# Side-chain changes in a nanobody designed against a beta-lactamase hydrolase-like protein

The target was the phosphatase-like domain-containing beta-lactamase hydrolase-like protein from Pseudomonadota.

Target sequence, possibly a single domain: MAILKLDEHLYISPQLTKADAEQIAQLGIKTVICNRPDREEESQPDFAQIKQWLEQAGVTGFHHQPVTARDIQKHDVETFRQLIGQAEYPVLAYCRTGTRCSLLWGFRRAAEGMPVDEIIRRAQAAGVNLENFRERLDNARV

Starting nanobody, numbered sequentially along the chain: EVQLVESGGGVVQPGGSLRLSCVASRITFPIKYMAWYRQTPGNQRDWLATINLGGFTAYADSVKGRFTVSRDNAKNTVYLQMNSLRPEDTALYYCRDDLRKYWGQGTLVTVSS

The predicted pose of the binder on its target:
Amino acid sequence: MAILKLDEHLYISPQLTKADAEQIAQLGIKTVICNRPDREEESQPDFAQIKQWLEQAGVTGFHHQPVTARDIQKHDVETFRQLIGQAEYPVLAYCRTGTRCSLLWGFRRAAEGMPVDEIIRRAQAAGVNLENFRERLDNARV
Amino acid sequence: EVQLVESGGGVVQPGGSLRLSCVASRITFPIKYMAWYRQTPGNQRDWLATINLGGFTAYADSVKGRFTVSRDNAKNTVYLQMNSLRPEDTALYYCRDDLRKYWGQGTLVTVSS
């Protein structure tokens, strides 16, 4: 089971498939955010296909905010925060491995004052190893 | 250069409440991240809560829902409201300028019947 809770009202996951729809319905997910560009892999369901499958699971909010981990900027973090702040809860964010959505979340929490050790611990509990991003997370606190 | 002084510690029964204060002095601009930590004998200092200059907060799981951090920027003061206290909350409580890594001297909280 790859859909795991990262924060209050926020779940993260690797790439979603049709098979995830039952769990998404059971969790009562109302909003899905995709942080993965379409066509990163030939077999990847694109966001439009994910939307089609998950509308049938009760999801009513869909947002595509593609990023790459290397290129995440402050405005990307602010966009992600605004999407979550205005969303119907709970929210599920996904990318290829969960790393990009966890980073967007982590940069916001760092700027809010959460210690980087705690950010990394919470991400790990949700299945994502952010240790290699420690310096970038530290820099978000300034 | 910055000086942090905690106050408000004391003895309280389980289930009780206390409010800690931390006053910052010798500063030239507002402190961006004010944090509370606590320490029991023989252990490292544990992070509890942080409040940033904009008023956003973060809490450790062990205190979320029971403790509230707030700040009064006009007085350069941060507060920790502690409710529903338990014997395991007994510790020396510190405030910290969490960006510059300056510590206060600590204030003792004892939760005991």

All structures and effects on binding described here are a model's estimates, and none was measured.

Design 1. Asn52→Pro, in the binder's CDR2, came out far behind the starting design in the prediction. The asparagine had hydrogen-bonded to the backbone of target Ala111 and lain against Glu112. With proline, no reliable pose emerged. Proline cannot donate a hydrogen bond and restricts the backbone, and either property may have mattered.

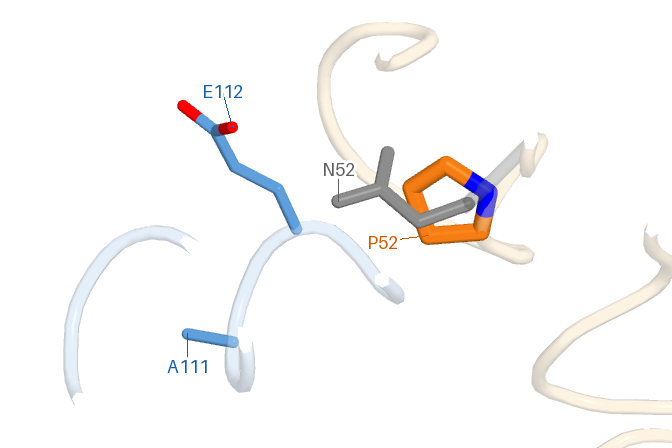
Asn52→Pro beside target Ala111 and Glu112, with the old side chain gray, the new one orange and target residues blue. The close-ups each come from a single predicted structure, whose polar contacts are dashed; the discussion ignores those that don't recur across predictions.

Design 2. Ala58→Leu, also in CDR2, put the binder far ahead in the prediction and gave the best design so far. Alanine had reached only target Met114, whereas leucine also covered Glu112 and Gly113, where a helix runs into a loop. The larger nonpolar side chain probably filled space that alanine left empty. Binder Asn52 moved its hydrogen bond to the Glu112 backbone, and binder Lys32 and Asp98 gained bonds to the backbone of target Arg141.

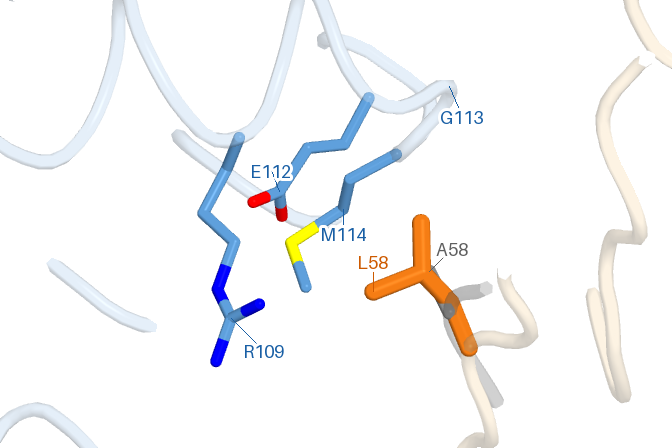
Ala58→Leu with target Arg109, Glu112, Gly113 and Met114.

Design 3. With Leu58→Phe/Leu99→Ile, the prediction fell far behind the best design so far. Phenylalanine kept the leucine's partners and added target Arg109, while isoleucine, in CDR3, still touched target Arg141. Binder Thr50, however, lost contact with target Gly113, and binder Asp98 lost its backbone hydrogen bond to Arg141. The cost could have come from either change.

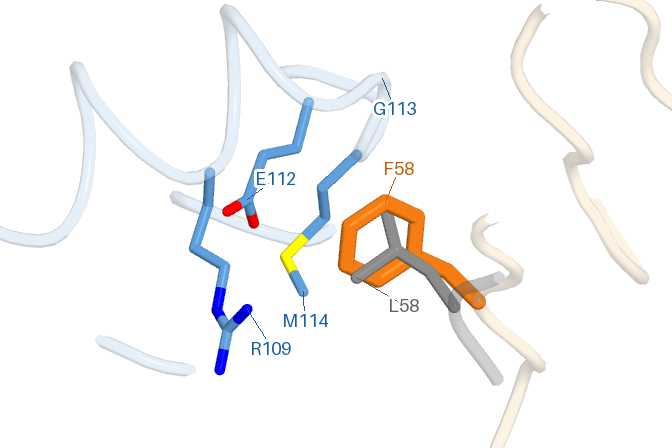
Leu58→Phe with target Arg109, Glu112, Gly113 and Met114.

Design 4. Phe56→Ile, in CDR2, came out ahead in the prediction and was carried forward alongside Leu58. Both side chains rested against target Glu112, so the contacts did not explain the gain. The more compact isoleucine may simply have fitted the end of the helix better.

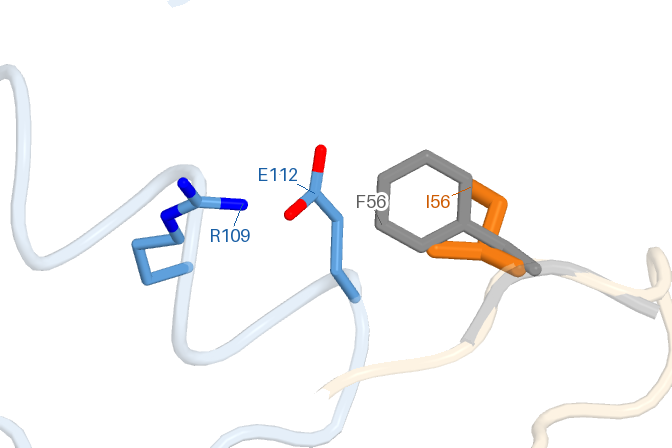
Phe56→Ile near target Arg109 and Glu112.

Design 5. Leu99→Arg left the binder far behind in the prediction. Leucine had only grazed target Arg141 and Val142, but arginine found no lasting partner. The binder shifted, and its Lys32 lost the hydrogen bonds to the backbone of those residues. A positive charge near Arg141 may have been unwelcome.

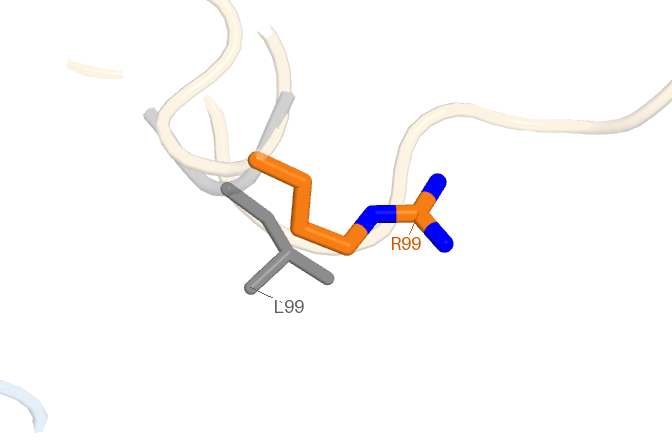
Leu99→Arg with the old binder laid onto the new pose and no target residue close enough to draw.

Design 6. For Tyr33→Pro, in CDR1, the predicted result was far behind the best design so far. Tyrosine had hydrogen-bonded to the backbone of target Ala111 and Arg141 and lain against Glu112, Gly113 and Arg141, linking separate stretches of the target. Proline was probably too short to span them, and the model found no dependable pose.

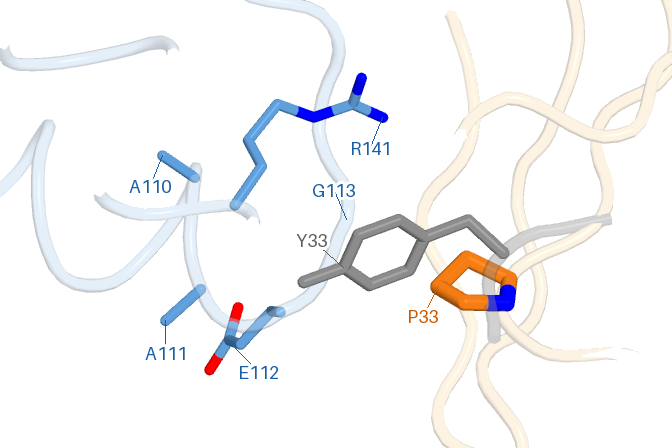
Tyr33→Pro laid onto the earlier design's pose, with target Ala110, Ala111, Glu112, Gly113 and Arg141.

Design 7. Tyr33→Lys also finished far behind in the prediction, again without a trustworthy pose. Lysine had length but lacked the ring's flat surface, and it would presumably have brought a positive charge close to target Arg141.

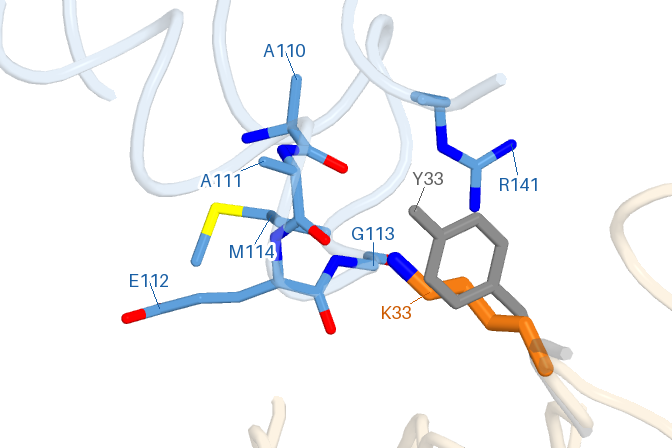
Tyr33→Lys laid onto the earlier design's pose, with target Ala110, Ala111, Glu112, Gly113, Met114 and Arg141.

Design 8. Leu58→Asn came out behind in the prediction. Asparagine gained a hydrogen bond to the backbone of target Glu112 but gave up the leucine's contacts with Arg109 and Met114. The pose moved, breaking the bonds from binder Lys32 to target Arg141 and Val142. A polar bond apparently did not repay the lost nonpolar contact.

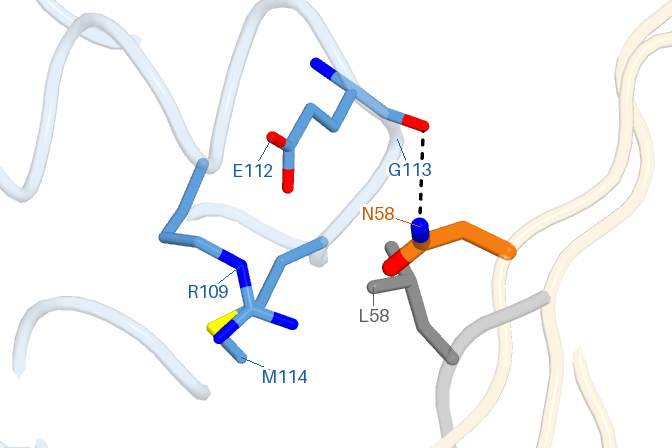
Leu58→Asn with target Arg109, Glu112, Gly113 and Met114.

Design 9. The prediction placed Tyr33→His far behind the best design so far. Of the tyrosine's partners, histidine kept only target Arg141. The binder settled differently, losing the hydrogen bonds of its Lys32 and Asn52 and bringing its Asp61 near the like-charged target Glu8. This smaller, more polar ring seemed unable to hold the site.

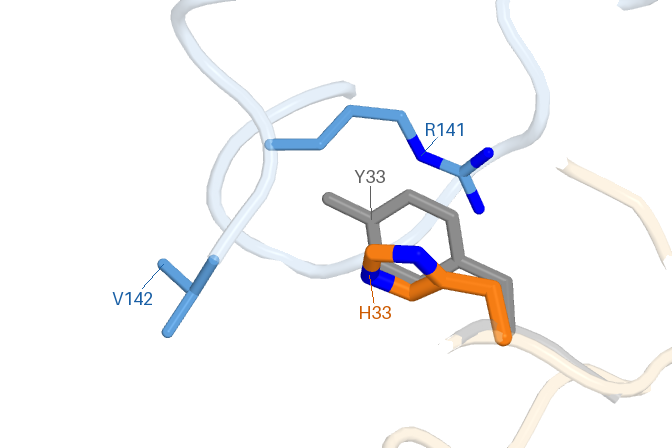
Tyr33→His with the old binder laid onto the new pose, near target Arg141 and Val142.

Design 10. Tyr33→Arg likewise fell far behind in the prediction, and no convincing pose was found. Arginine offered a flat end group and hydrogen-bond donors, but, like lysine, it was flexible and positive. The site around target Gly113 and Arg141 appeared to prefer a large, neutral ring.

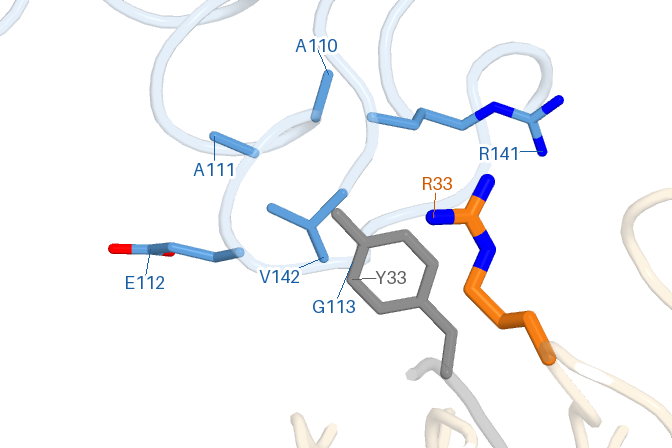
Tyr33→Arg with target Ala110, Ala111, Glu112, Gly113, Arg141 and Val142.

Design 11. Asp98→Pro, in CDR3, ended far behind in the prediction. The aspartate had formed a salt bridge with target Arg141, and without it the model could not place the binder reliably. Proline both removed the charge and constrained the loop, so the two effects could not be separated.

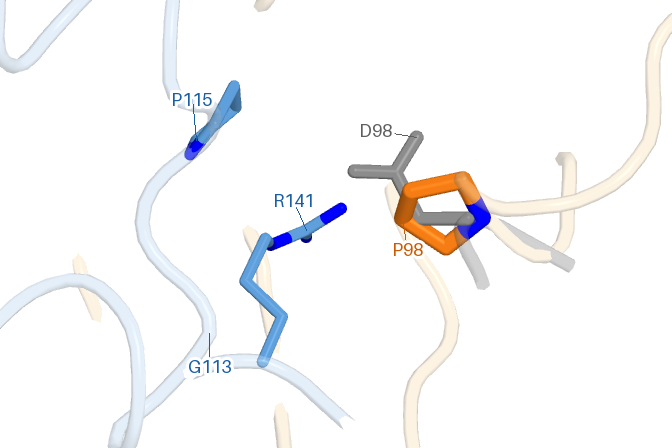
Asp98→Pro laid onto the earlier design's pose, with target Gly113, Pro115 and Arg141.

Design 12. Tyr33→Phe/Gly54→Glu moved ahead in the prediction, and both changes joined the best design so far. Phenylalanine lost the tyrosine's hydrogen bonds but nestled against target Ala111, Glu112, Gly113 and Arg141. Binder position 54, in CDR2, made no steady contact before or after, and binder Lys32 lost its bond to target Val142. The hydroxyl thus appeared dispensable, although neither change could be credited alone.

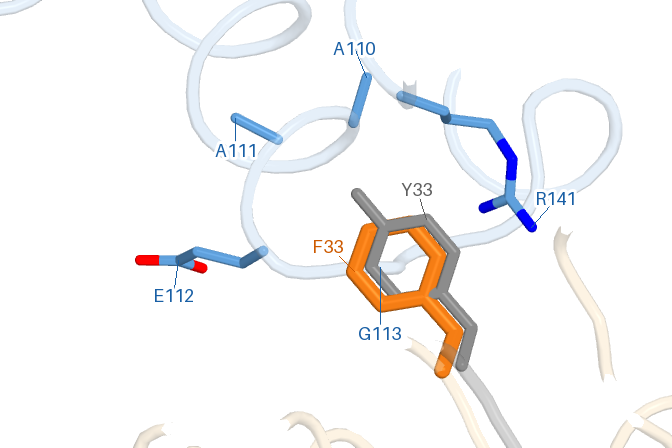
Tyr33→Phe with target Ala110, Ala111, Glu112, Gly113 and Arg141.

Design 13. Leu58→Ile/Leu99→Ala came out far behind in the prediction. Isoleucine kept target Glu112, Gly113 and Met114 but missed Arg109, and alanine lost the leucine's contact with Arg141 and Val142. The salt bridge from binder Lys64 to target Glu8 also disappeared. Both changes reduced contact, and either may have been responsible.

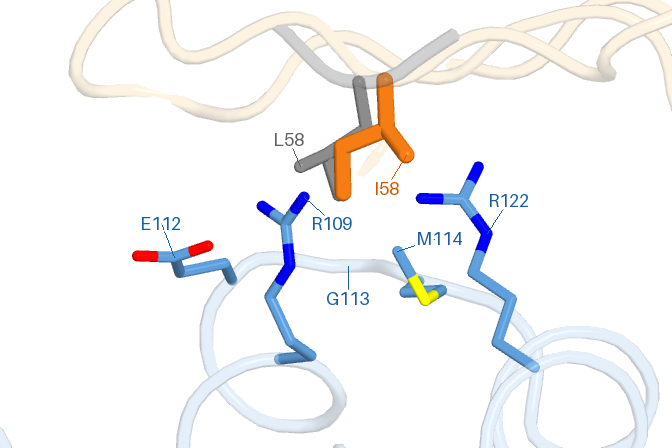
Leu58→Ile with target Arg109, Glu112, Gly113, Met114 and Arg122.

Design 14. Asn52→Lys dropped the binder far behind in the prediction. The hydrogen bond moved from the backbone of target Glu112 to that of Ala111, and lysine formed no salt bridge with the glutamate. Despite new bonds elsewhere, binder Ile56 lost contact with Glu112, and binder Lys32 lost its bond to target Arg141. Together with the proline result, this suggested a preference for a short hydrogen-bonding side chain.

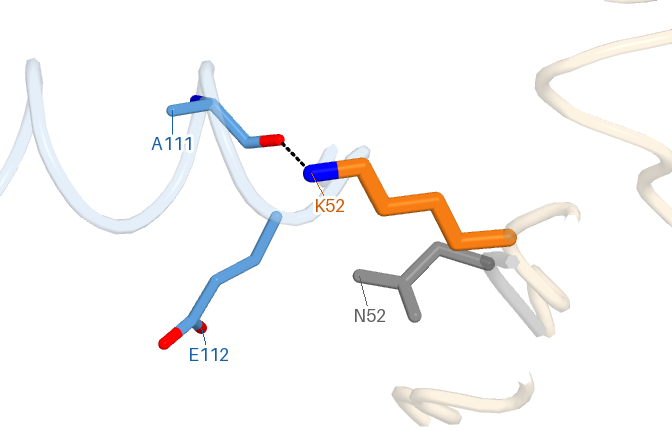
Asn52→Lys beside target Ala111 and Glu112.

Design 15. Thr57→Glu, in CDR2, came out about level with the best design so far in the prediction and was not kept. Neither side chain touched the target steadily, which probably explained the indifference. A salt bridge between binder Asp61 and target Arg121 was lost without evident cost.

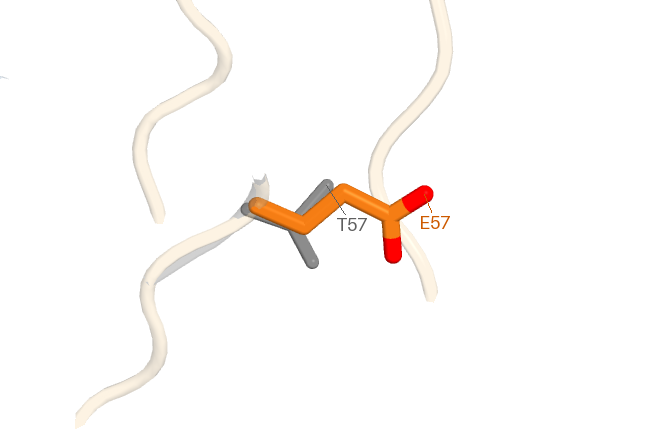
Thr57→Glu, with no target residue close enough to draw.

Design 16. Gly55→Leu/Thr57→Glu also left the prediction essentially unchanged and was set aside. Neither CDR2 position engaged the target before or after. Since the glutamate alone had made little difference, the added leucine seemed neutral too.

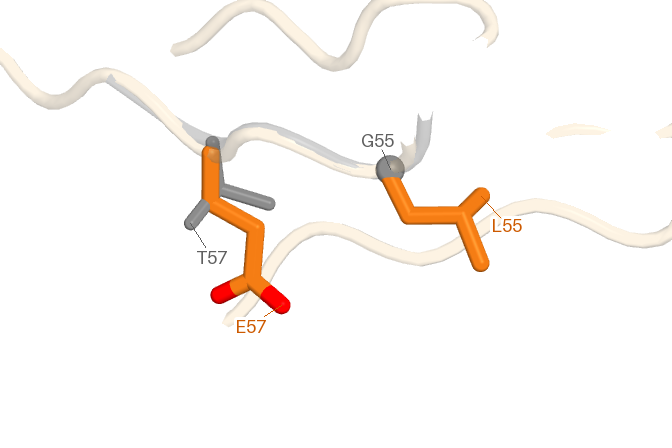
Gly55→Leu/Thr57→Glu, with no target residue close enough to draw.

Design 17. Tyr59→Lys/Leu99→Phe landed far behind in the prediction. Binder position 59, in CDR2, kept its hydrogen bond to target Arg122, which ran through the binder's backbone. Phenylalanine only brushed target Arg141 and Val142, where leucine had sat more closely. The looser fit or the new positive charge near Arg122 could have been responsible.

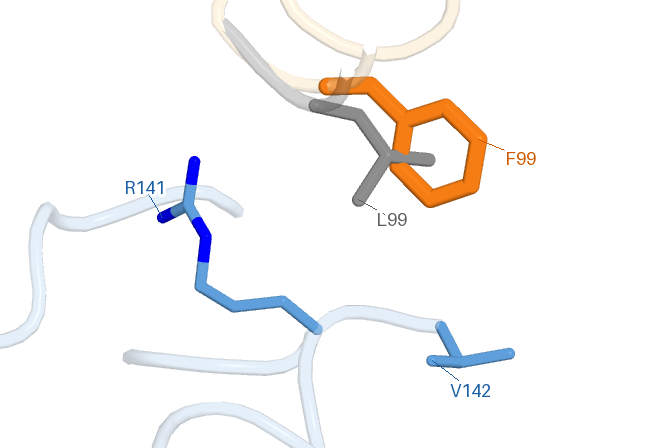
Leu99→Phe near target Arg141 and Val142.

Design 18. Leu58→Asn, now in the binder carrying Phe33 and Glu54, again came out behind in the prediction. This time asparagine hydrogen-bonded to target Arg109 and touched Met114 but lost Glu112 and Gly113, and binder Lys64 lost its salt bridge to target Glu8. In both settings, asparagine covered less of the patch than leucine, the likely reason for its deficit.

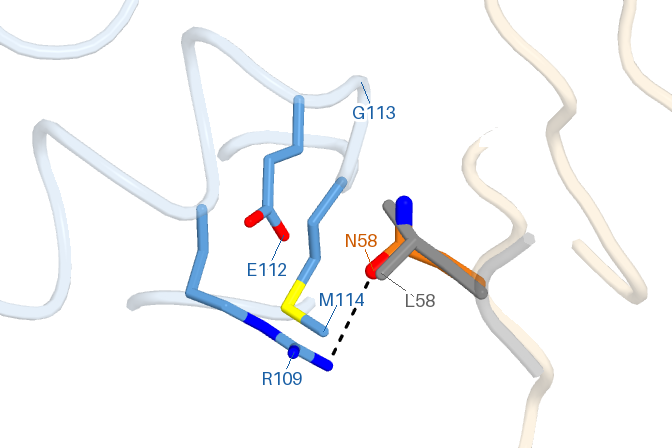
Leu58→Asn with target Arg109, Glu112, Gly113 and Met114.

The best design overall was design 12, which carried Tyr33→Phe/Gly54→Glu/Phe56→Ile/Ala58→Leu. It came out far ahead of the start in the prediction, with a confidently modelled interface.

Final sequence: EVQLVESGGGVVQPGGSLRLSCVASRITFPIKFMAWYRQTPGNQRDWLATINLEGITLYADSVKGRFTVSRDNAKNTVYLQMNSLRPEDTALYYCRDDLRKYWGQGTLVTVSS

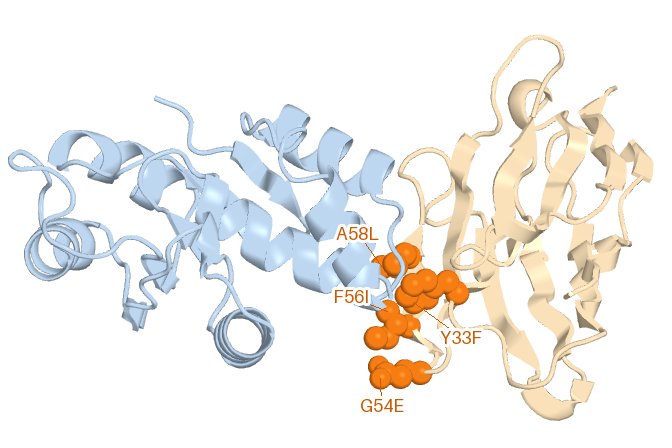
The final complex, with the target pale blue, the binder pale orange and side chains that differ from the start shown as orange spheres.

The predictions favored a binder that covered the target's helix end and loop from Arg109 to Met114 while also holding Arg141. This called for a large, neutral aromatic ring at binder position 33, asparagine at 52 to bond with the target backbone, isoleucine over phenylalanine at 56, and leucine at 58. In CDR3, the preferred residues were Asp98, paired with target Arg141, and Leu99 beside it. Every design that replaced Leu99 fell far behind, although only arginine was tried alone. Around this core, binder Lys32 bonded to the Arg141 backbone, framework Trp47 lay against target Pro115 and Glu118, and framework Asp61 and Lys64 paired with target Arg121 and Glu8.

The changes tried at binder positions 55 and 57 made little predicted difference. The predictions disfavored proline at 33, 52 or 98, histidine at 33, positive side chains at 33, 52 or 99, and trading the nonpolar contact of Leu58 for a hydrogen bond.